Biochemist: The target is 1-acyl-sn-glycerol-3-phosphate acyltransferase from an Actinomycetota bacterium, possibly just one domain of it: MADKPKPGIGRVALQSGAVVVPVAIYGSQKVRNWKKLQAPKVRVSFGEPLRYEIVADPTREQQQAVADEIFAEIKALYAELEASAKS

The starting antibody Fv, numbered sequentially along each of its heavy (HC) and light (LC) chains, is: VH: QVHLVQSGAEVKEPGSSVTVSCKASGGILGIFRISWVRQAPGQGLEWMGGILQIFGTATSAQRFQGRVTFTADESTTTVYMDLSSLRSDDTAVYYCAREVRIRGDPTKPSFSRVFDSWGQGTLVTVSS VL: EIVMTQSPATLSLSSGERATLSCRASRSVNNYLAWYQQKPGQAPRLLIYDASHRATGFSARFAGSGSGTEFTLTISSLQSEDSAIYYCQQDESRTTYTFGQGTKVEIK

A model of the two together, with the target as the first chain:
């Protein structure tokens, strides 16, 4: 529910035509209490680079569609990292 | 924009090997799949294979397996194509090309994988 | 392996004429079809992707169409700068890419 992205990254991707690289980071939220001091194990995964053709004045729907797509890729990467950390 | 810069032309004897390098002029190359495509004189384009360094994967087209190797340096700025057991019909211009996933309409569910940046090409001549 | 066959081999037309280039796949590639333009002494340049979407920097005179096994590139009013070889490329398999043999477009 609270995971729906804001459309702004979609607008930037569409207006710039820049290559977008999805990145997931796992382990940054594993802060433990001070009784067991451990450095968190942070894992990073990269998705395949993607581009969108330039749209100078994208509609809100276009911006949201791109933002949703990028976010879905990040969530998939995170799920892979989470699964591998638990095996 | 990223520009791919390749090593210079080479003249080789049959049976020898050649290494062609491909370097990004401004950016990290290792997060992209870099493909190699060759073009014999007066002929079309032939995909040879490619490498995606950060996932440790390299793929060769079947007709080059056993003769071609793709590598990258540790700094992720340069990739290499090594072709061995050269023959006269290996005379060609060798291009490196960067792959990306691309979408024209963000509201539709299709991507293509395309070569959006190409090196200038490297002529390798294998004497007969 | 998916074989891409282009026709005609050479298309010689006057400036302002309409050029029609064909690309046929040996089996369906859905919409995973790109077109490249290559001028003499230059690397190929991405022109069309997703069968019908024009890359940035190309005139609306260029249009791609088709799906499955039959694809067309149309240049609606040939200009002198359009003289080049055009290649289609399939990407249906993420591990294997094949190109057509090319169509040379000449301006008389």

Structural biologist: Every structure and binding outcome here comes from prediction, not measurement.

Biochemist: What happens with lysine in place of HC Arg103?

Structural biologist: The arginine makes backbone-to-backbone hydrogen bonds with target Arg51 and Glu53, and a salt bridge with target Glu69. Predicted affinity rises, and this mutant becomes the running best. Lysine keeps those interactions and also rests against target Tyr52, perhaps because its slimmer tip fits more easily.

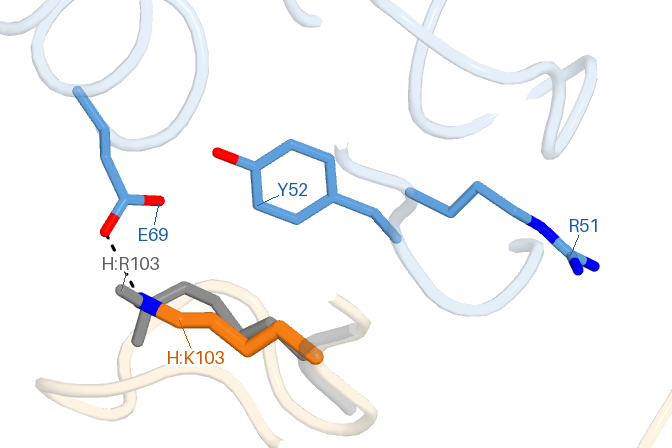
Lysine in place of HC Arg103 near target Arg51, Tyr52 and Glu69, with the old side chain gray, the new one orange and target residues blue. These views use one predicted model apiece and draw its polar contacts as dashes; the discussion ignores those that don't recur across predictions.

Biochemist: What about asparagine in place of HC Ile31 and alanine in place of HC Arg113?

Structural biologist: The isoleucine touches target Val21 and Phe46, while the arginine pairs with target Glu48. Predicted affinity falls sharply, and the mutant cannot be placed reliably on the target. Losing a hydrophobic contact, a charge pair or both could be responsible.

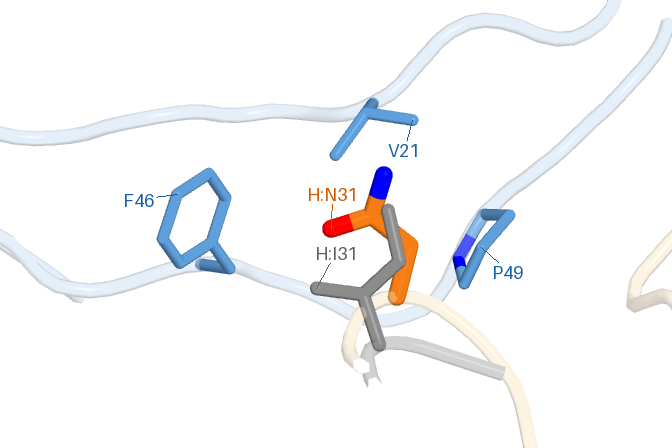
Asparagine in place of HC Ile31, overlaid on the earlier design's pose, with target Val21, Phe46 and Pro49.

Biochemist: And valine in place of HC Ile31, isoleucine in place of HC Leu52 and arginine in place of HC Phe55?

Structural biologist: HC Ile31 lies against target Val21 and Phe46, HC Leu52 meets target Glu48, and HC Phe55 only grazes target Phe46 and Glu48. Predicted affinity increases greatly, so all three are carried forward. Valine adds target Pro49, isoleucine keeps target Glu48, and arginine hydrogen-bonds to the backbone of target Phe46. HC Val100 also gains contact with target Leu50. The hydrogen bond and extra packing plausibly help, but the credit cannot be divided.

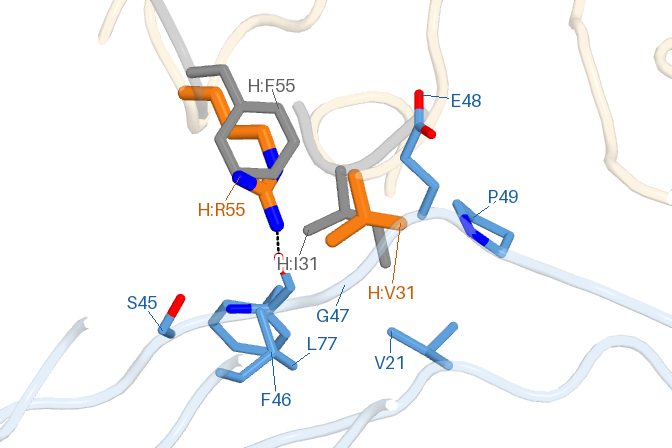
Valine in place of HC Ile31 and arginine in place of HC Phe55, with target Val21, Phe46, Glu48 and Pro49.

Biochemist: How does valine in place of HC Ile54 fare?

Structural biologist: The isoleucine sits against target Phe46. The substitution is predicted to be neutral and is not kept. Valine reaches the same residue, so the extra carbon seems dispensable.

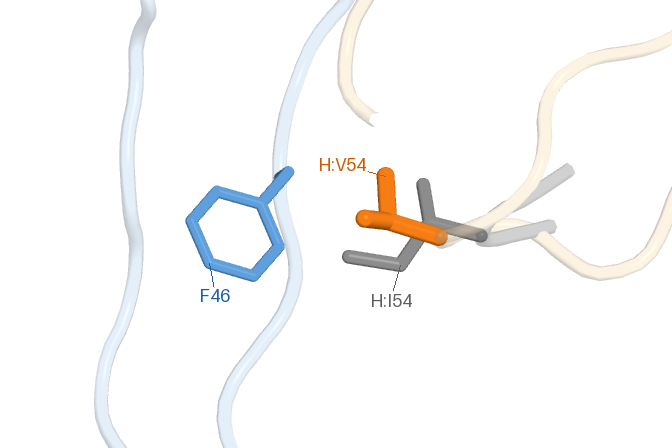
Valine in place of HC Ile54, beside target Phe46.

Biochemist: Take isoleucine in place of HC Val31, leucine in place of HC Phe32 and serine in place of HC Arg55.

Structural biologist: On the target, the valine contacts Val21, Phe46 and Pro49, the phenylalanine contacts Val19 and Pro49, and the arginine bonds to the Phe46 backbone. The combination is predicted to be strongly deleterious. Leucine shifts onto the valine's former partners, while isoleucine and serine make no lasting contact. HC Leu29 now meets target Val21 and HC Arg33 pairs with target Glu48, but these gains apparently cannot offset the losses.

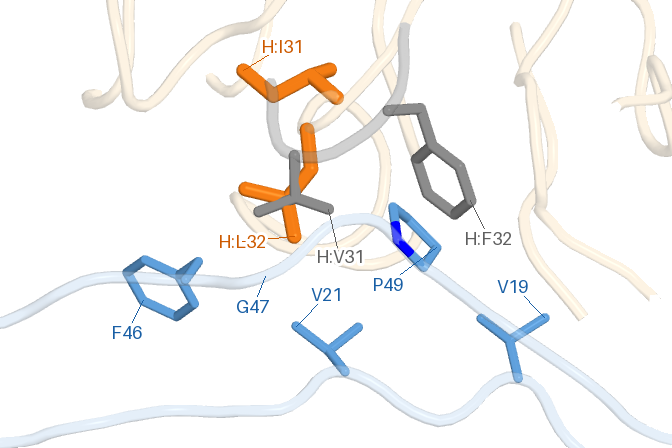
Leucine in place of HC Phe32 and isoleucine in place of HC Val31, with target Val19, Val21, Phe46 and Pro49.

Biochemist: What of tyrosine in place of HC Phe32, arginine in place of HC Lys103 and serine in place of HC Phe111?

Structural biologist: HC Phe32 touches target Val19 and Pro49, HC Lys103 engages target Arg51, Tyr52, Glu53 and Glu69, and HC Phe111 covers target Leu50, Tyr52 and Glu69. Predicted affinity decreases steeply. Tyrosine and arginine retain their predecessors' partners, but serine loses its hold, and HC Val31 and Val100 shed some packing. I suspect the missing ring, though the mutant also reverses the earlier beneficial lysine substitution.

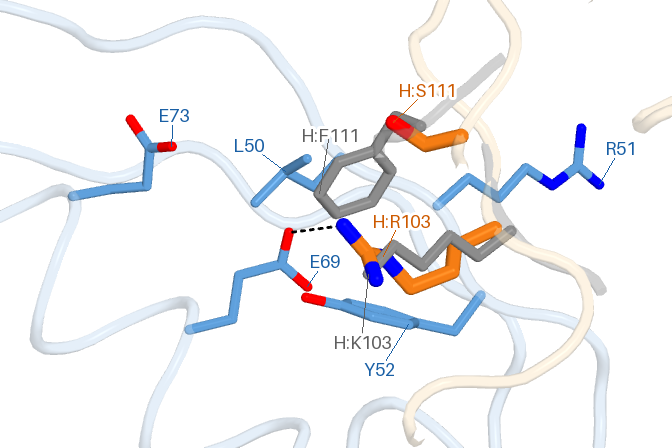
Arginine in place of HC Lys103 and serine in place of HC Phe111, with target Leu50, Tyr52 and Glu69.

Biochemist: And proline in place of HC Gly104, with lysine in place of HC Pro106?

Structural biologist: The glycine brushes target Glu53, and the original proline rests on target Leu14 and Tyr52. Predicted affinity falls. The new proline still only brushes target Glu53, while lysine contacts target Gln62 instead of the hydrophobic pair. Lost packing or an altered loop shape may explain it.

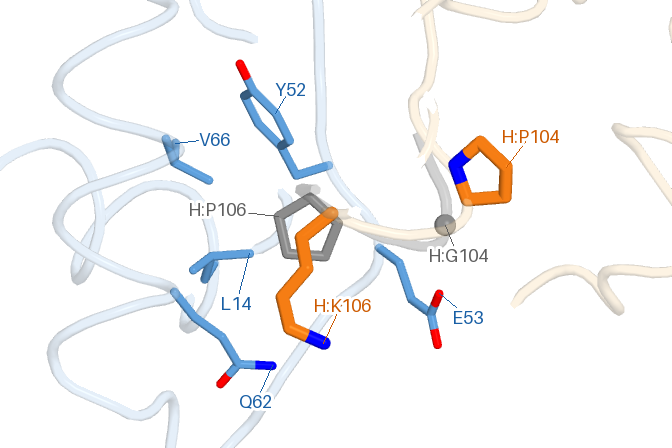
Lysine in place of HC Pro106 and proline in place of HC Gly104, with target Leu14, Tyr52, Glu53 and Gln62.

Biochemist: What does threonine in place of HC Ile102 do?

Structural biologist: The isoleucine lies along target Arg51. This substitution is predicted to be deleterious. Threonine hardly reaches that arginine, and HC Val100 loses contact with it too. Arginine has a hydrocarbon stem beneath its charge, which probably prefers the larger, nonpolar neighbor.

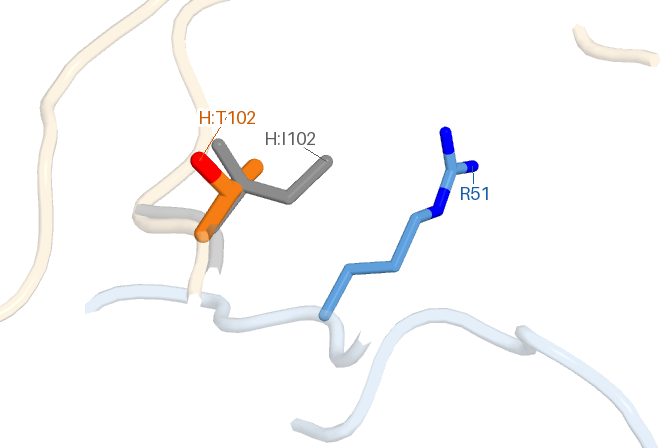
Threonine in place of HC Ile102, beside target Arg51.

Biochemist: Consider valine in place of HC Phe32, lysine in place of HC Arg101 and valine in place of HC Pro106.

Structural biologist: The phenylalanine meets target Val19 and Pro49, and the proline meets target Leu14 and Tyr52. The arginine runs along target Glu48 through Arg51 and pairs with target Glu73. Predicted affinity falls a long way. HC Val32 makes no stable contact, while HC Val106 touches target Tyr52, Gln62 and Val66. Lysine forms salt bridges with target Glu48 and Glu73 but lacks arginine's hydrogen bond to the former's backbone. That loss or the missing ring may matter, and HC Val31 and Val100 lose some packing as well.

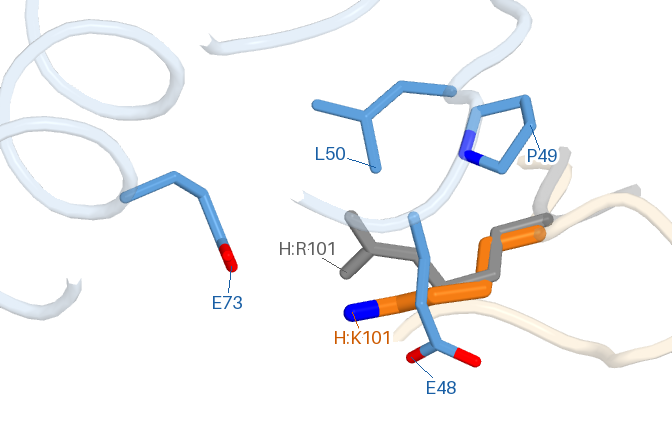
Lysine in place of HC Arg101, with target Glu48, Pro49, Leu50 and Glu73.

Biochemist: How about tyrosine in place of HC Ile54?

Structural biologist: The isoleucine's partner is target Phe46. Predicted affinity is essentially unchanged, and the running best stands. Tyrosine keeps the packing and adds a hydrogen bond to that residue's backbone. The contacts do not explain why this brings no gain.

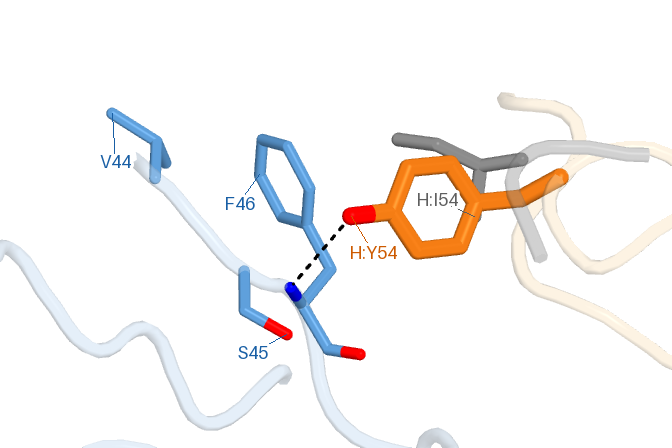
Tyrosine in place of HC Ile54, with target Val44, Ser45 and Phe46.

Biochemist: What comes of threonine in place of HC Val100, proline in place of HC Ile102 and aspartate in place of HC Phe111?

Structural biologist: On the target, the valine touches Pro49, Leu50 and Arg51, the isoleucine Arg51, and the phenylalanine Leu50, Tyr52 and Glu69. This mutant is predicted to be highly deleterious, and no trustworthy bound arrangement emerges. Proline might distort the neighboring backbone pairing, and aspartate might repel target Glu69, but neither effect is isolated.

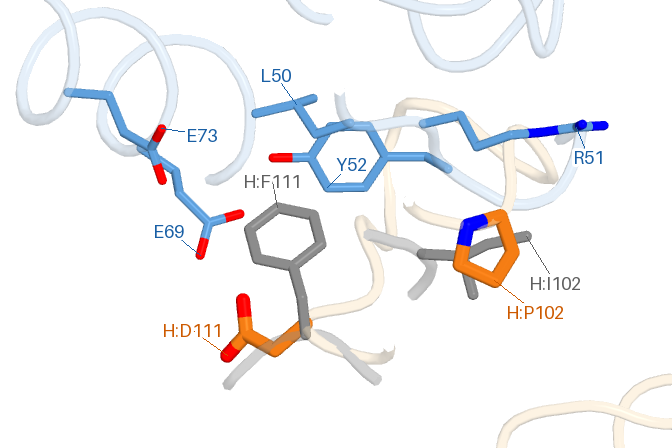
Aspartate in place of HC Phe111 and proline in place of HC Ile102, overlaid on the earlier design's pose, with target Leu50, Arg51, Tyr52 and Glu69.

Biochemist: And leucine in place of HC Ile54?

Structural biologist: Again the isoleucine rests on target Phe46. The change is predicted to be neutral, so isoleucine stays. Leucine holds the same contact, and LC Tyr49 gains a hydrogen bond to target Glu53. Modest hydrophobic contact seems to suffice at HC position 54.

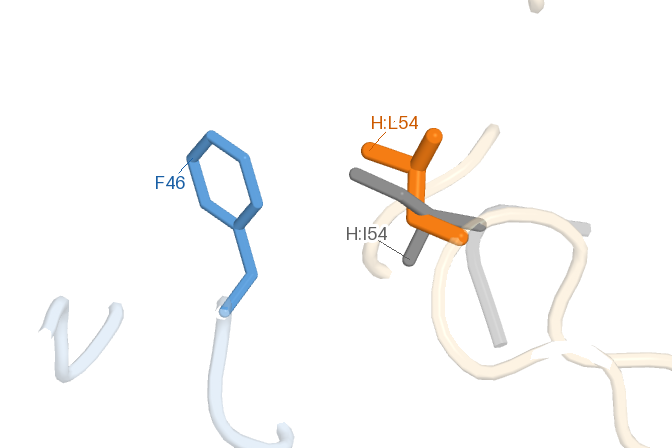
Leucine in place of HC Ile54, beside target Phe46.

Biochemist: What about tyrosine in place of HC Phe32 with glutamine in place of HC Val100?

Structural biologist: The phenylalanine contacts target Val19 and Pro49, and the valine target Pro49, Leu50 and Arg51. Predicted affinity increases, making this the running best. Tyrosine retains only target Pro49, while glutamine hydrogen-bonds to that proline's backbone and stays against target Arg51. HC Arg55 gains a hydrogen bond to target Ser45 and a salt bridge with target Glu80, and LC Tyr49 bonds to target Glu53. However, HC Arg101 loses its backbone bond to target Pro49, and HC Asp116 its salt bridge with target Arg51. The new polar contacts probably outweigh the losses, though neither substitution can be credited alone.

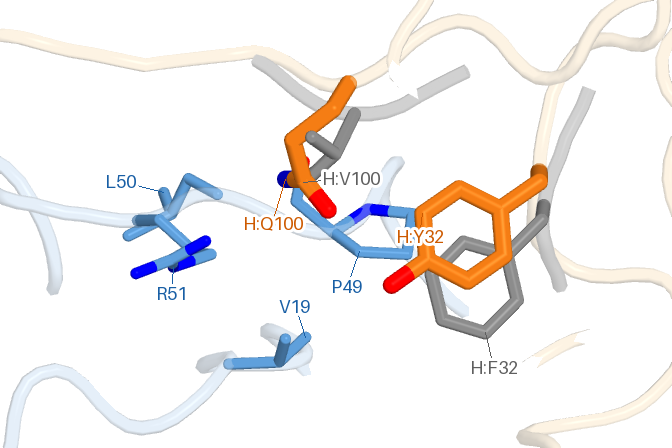
Glutamine in place of HC Val100 and tyrosine in place of HC Phe32, with target Val19, Pro49, Leu50 and Arg51.

Biochemist: Take valine in place of HC Ile34 and proline in place of HC Ser110.

Structural biologist: Neither original residue consistently touches the target. Predicted affinity holds level, and the pair is not kept. The replacements make no lasting contact either, which likely explains it.

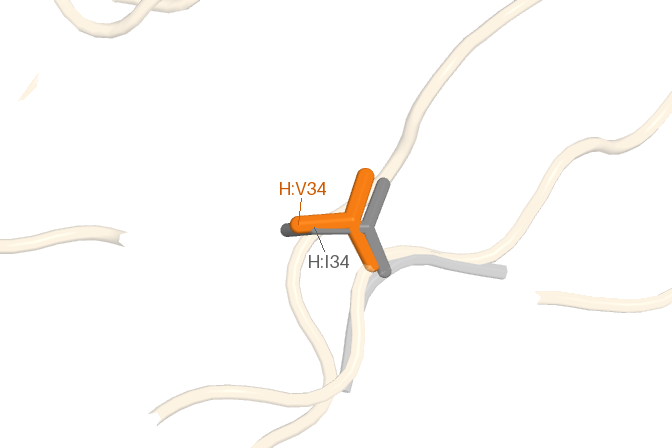
Valine in place of HC Ile34, with no target residue near enough to draw.

Biochemist: How do serine in place of HC Phe111 and tyrosine in place of HC Arg113 fare?

Structural biologist: The phenylalanine covers target Leu50, Tyr52 and Glu69, and the arginine forms a salt bridge with target Glu48. Predicted affinity decreases. Serine merely skims target Glu69, and tyrosine target Glu48. HC Gln100 loses its bond to target Pro49, although HC Thr107 picks up target Gln62. Lost ring packing and lost charge pairing are both plausible causes.

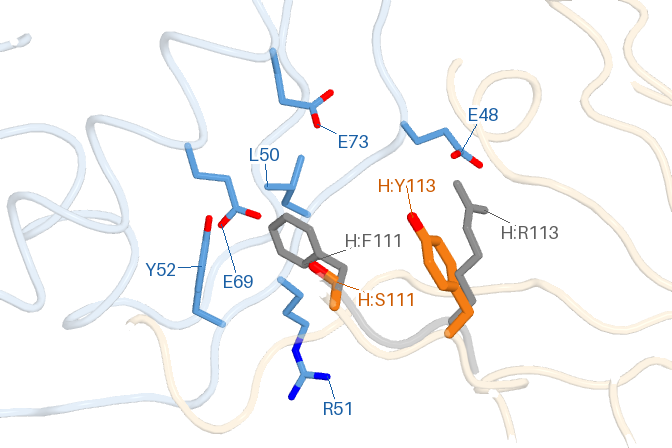
Serine in place of HC Phe111 and tyrosine in place of HC Arg113, with target Glu48, Leu50, Tyr52 and Glu69.

Biochemist: And glutamate in place of HC Asp116?

Structural biologist: In the running best, the aspartate has no stable target partner. The substitution is predicted to be neutral and is left out. The longer glutamate forms a salt bridge with target Arg51, but the cost of ordering and desolvating it may cancel the benefit.

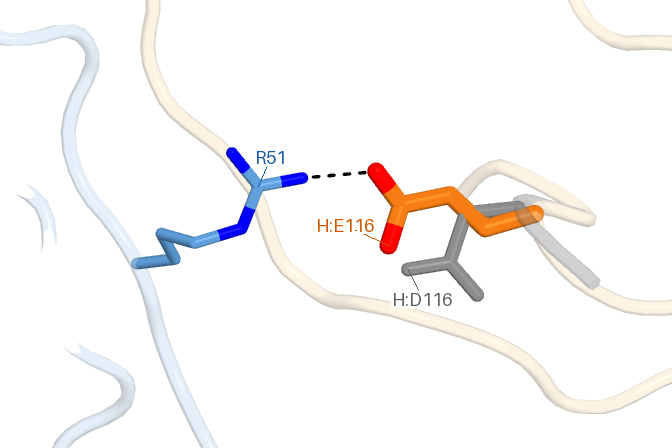
Glutamate in place of HC Asp116, beside target Arg51.

Biochemist: What does phenylalanine in place of LC Tyr97 do?

Structural biologist: That tyrosine, in the third LC loop, makes no persistent target contact. Predicted affinity stays about the same, so tyrosine remains. Phenylalanine is equally unengaged, suggesting the hydroxyl contributes little to the interface.

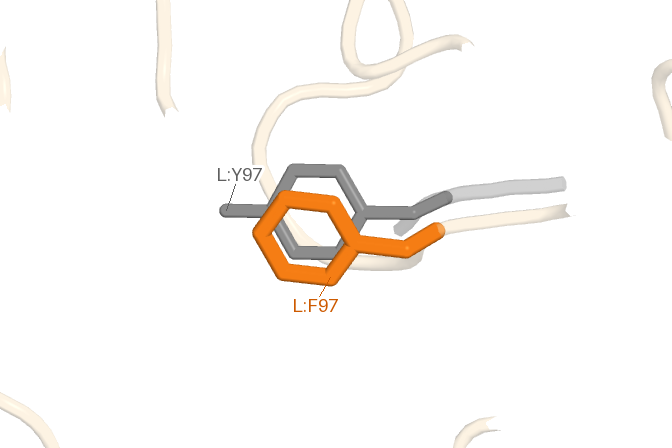
Phenylalanine in place of LC Tyr97, with no target residue near enough to draw.

Biochemist: How about valine in place of LC Leu33?

Structural biologist: The leucine, in the first LC loop, has no regular contact with the target. The change is predicted to be neutral and is not adopted. Valine finds no partner either, probably because the position is too distant.

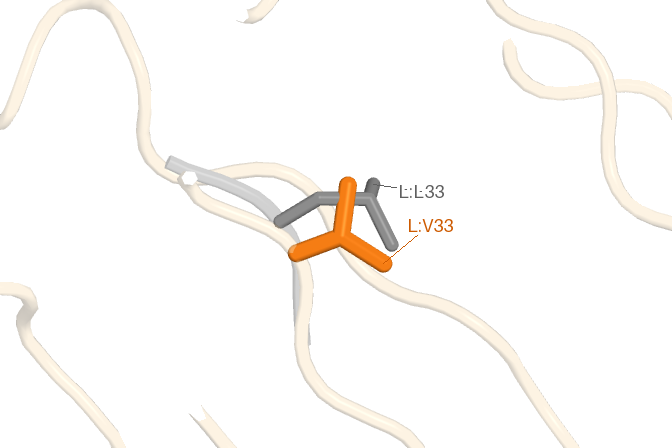
Valine in place of LC Leu33, with no target residue near enough to draw.

Biochemist: Which design is best overall?

Structural biologist: The one carrying HC Val31, Tyr32, Ile52, Arg55, Gln100 and Lys103. Its predicted affinity is far above the starting design's, and its interface is modelled with moderate confidence: VH: QVHLVQSGAEVKEPGSSVTVSCKASGGILGVYRISWVRQAPGQGLEWMGGIIQIRGTATSAQRFQGRVTFTADESTTTVYMDLSSLRSDDTAVYYCAREQRIKGDPTKPSFSRVFDSWGQGTLVTVSS VL: EIVMTQSPATLSLSSGERATLSCRASRSVNNYLAWYQQKPGQAPRLLIYDASHRATGFSARFAGSGSGTEFTLTISSLQSEDSAIYYCQQDESRTTYTFGQGTKVEIK

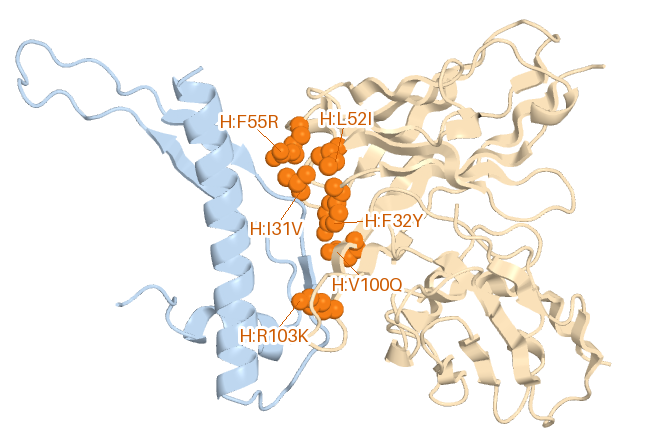
The whole final complex, with the target pale blue, the binder pale orange and side chains that differ from the start as orange spheres.

Biochemist: So what does this target want from a binder?

Structural biologist: The predictions favor a third HC loop that pairs its backbone with target Arg51 and Glu53 and offers positive charges to nearby glutamates: HC Arg101 to target Glu73, HC Lys103 to target Glu69 and HC Arg113 to target Glu48. They also favor nonpolar packing, with HC Ile102 along target Arg51 and HC Pro106 and Phe111 around target Tyr52. Lysine over arginine at HC 103 and isoleucine over threonine at HC 102 are the clearest preferences, since each comes from a lone substitution.

The favored combinations put a small hydrophobic residue at HC 31 and an aromatic one at HC 32, both against target Pro49, with donors at HC 55 and 100 that hydrogen-bond to the target backbone. HC 54 accepts several hydrophobic or aromatic side chains, and substitutions away from the interface offer little. The predictions argue against combinations that put small or acidic residues at HC 111, remove the ring at HC 32, or strip the positive charge from HC 55 or 113.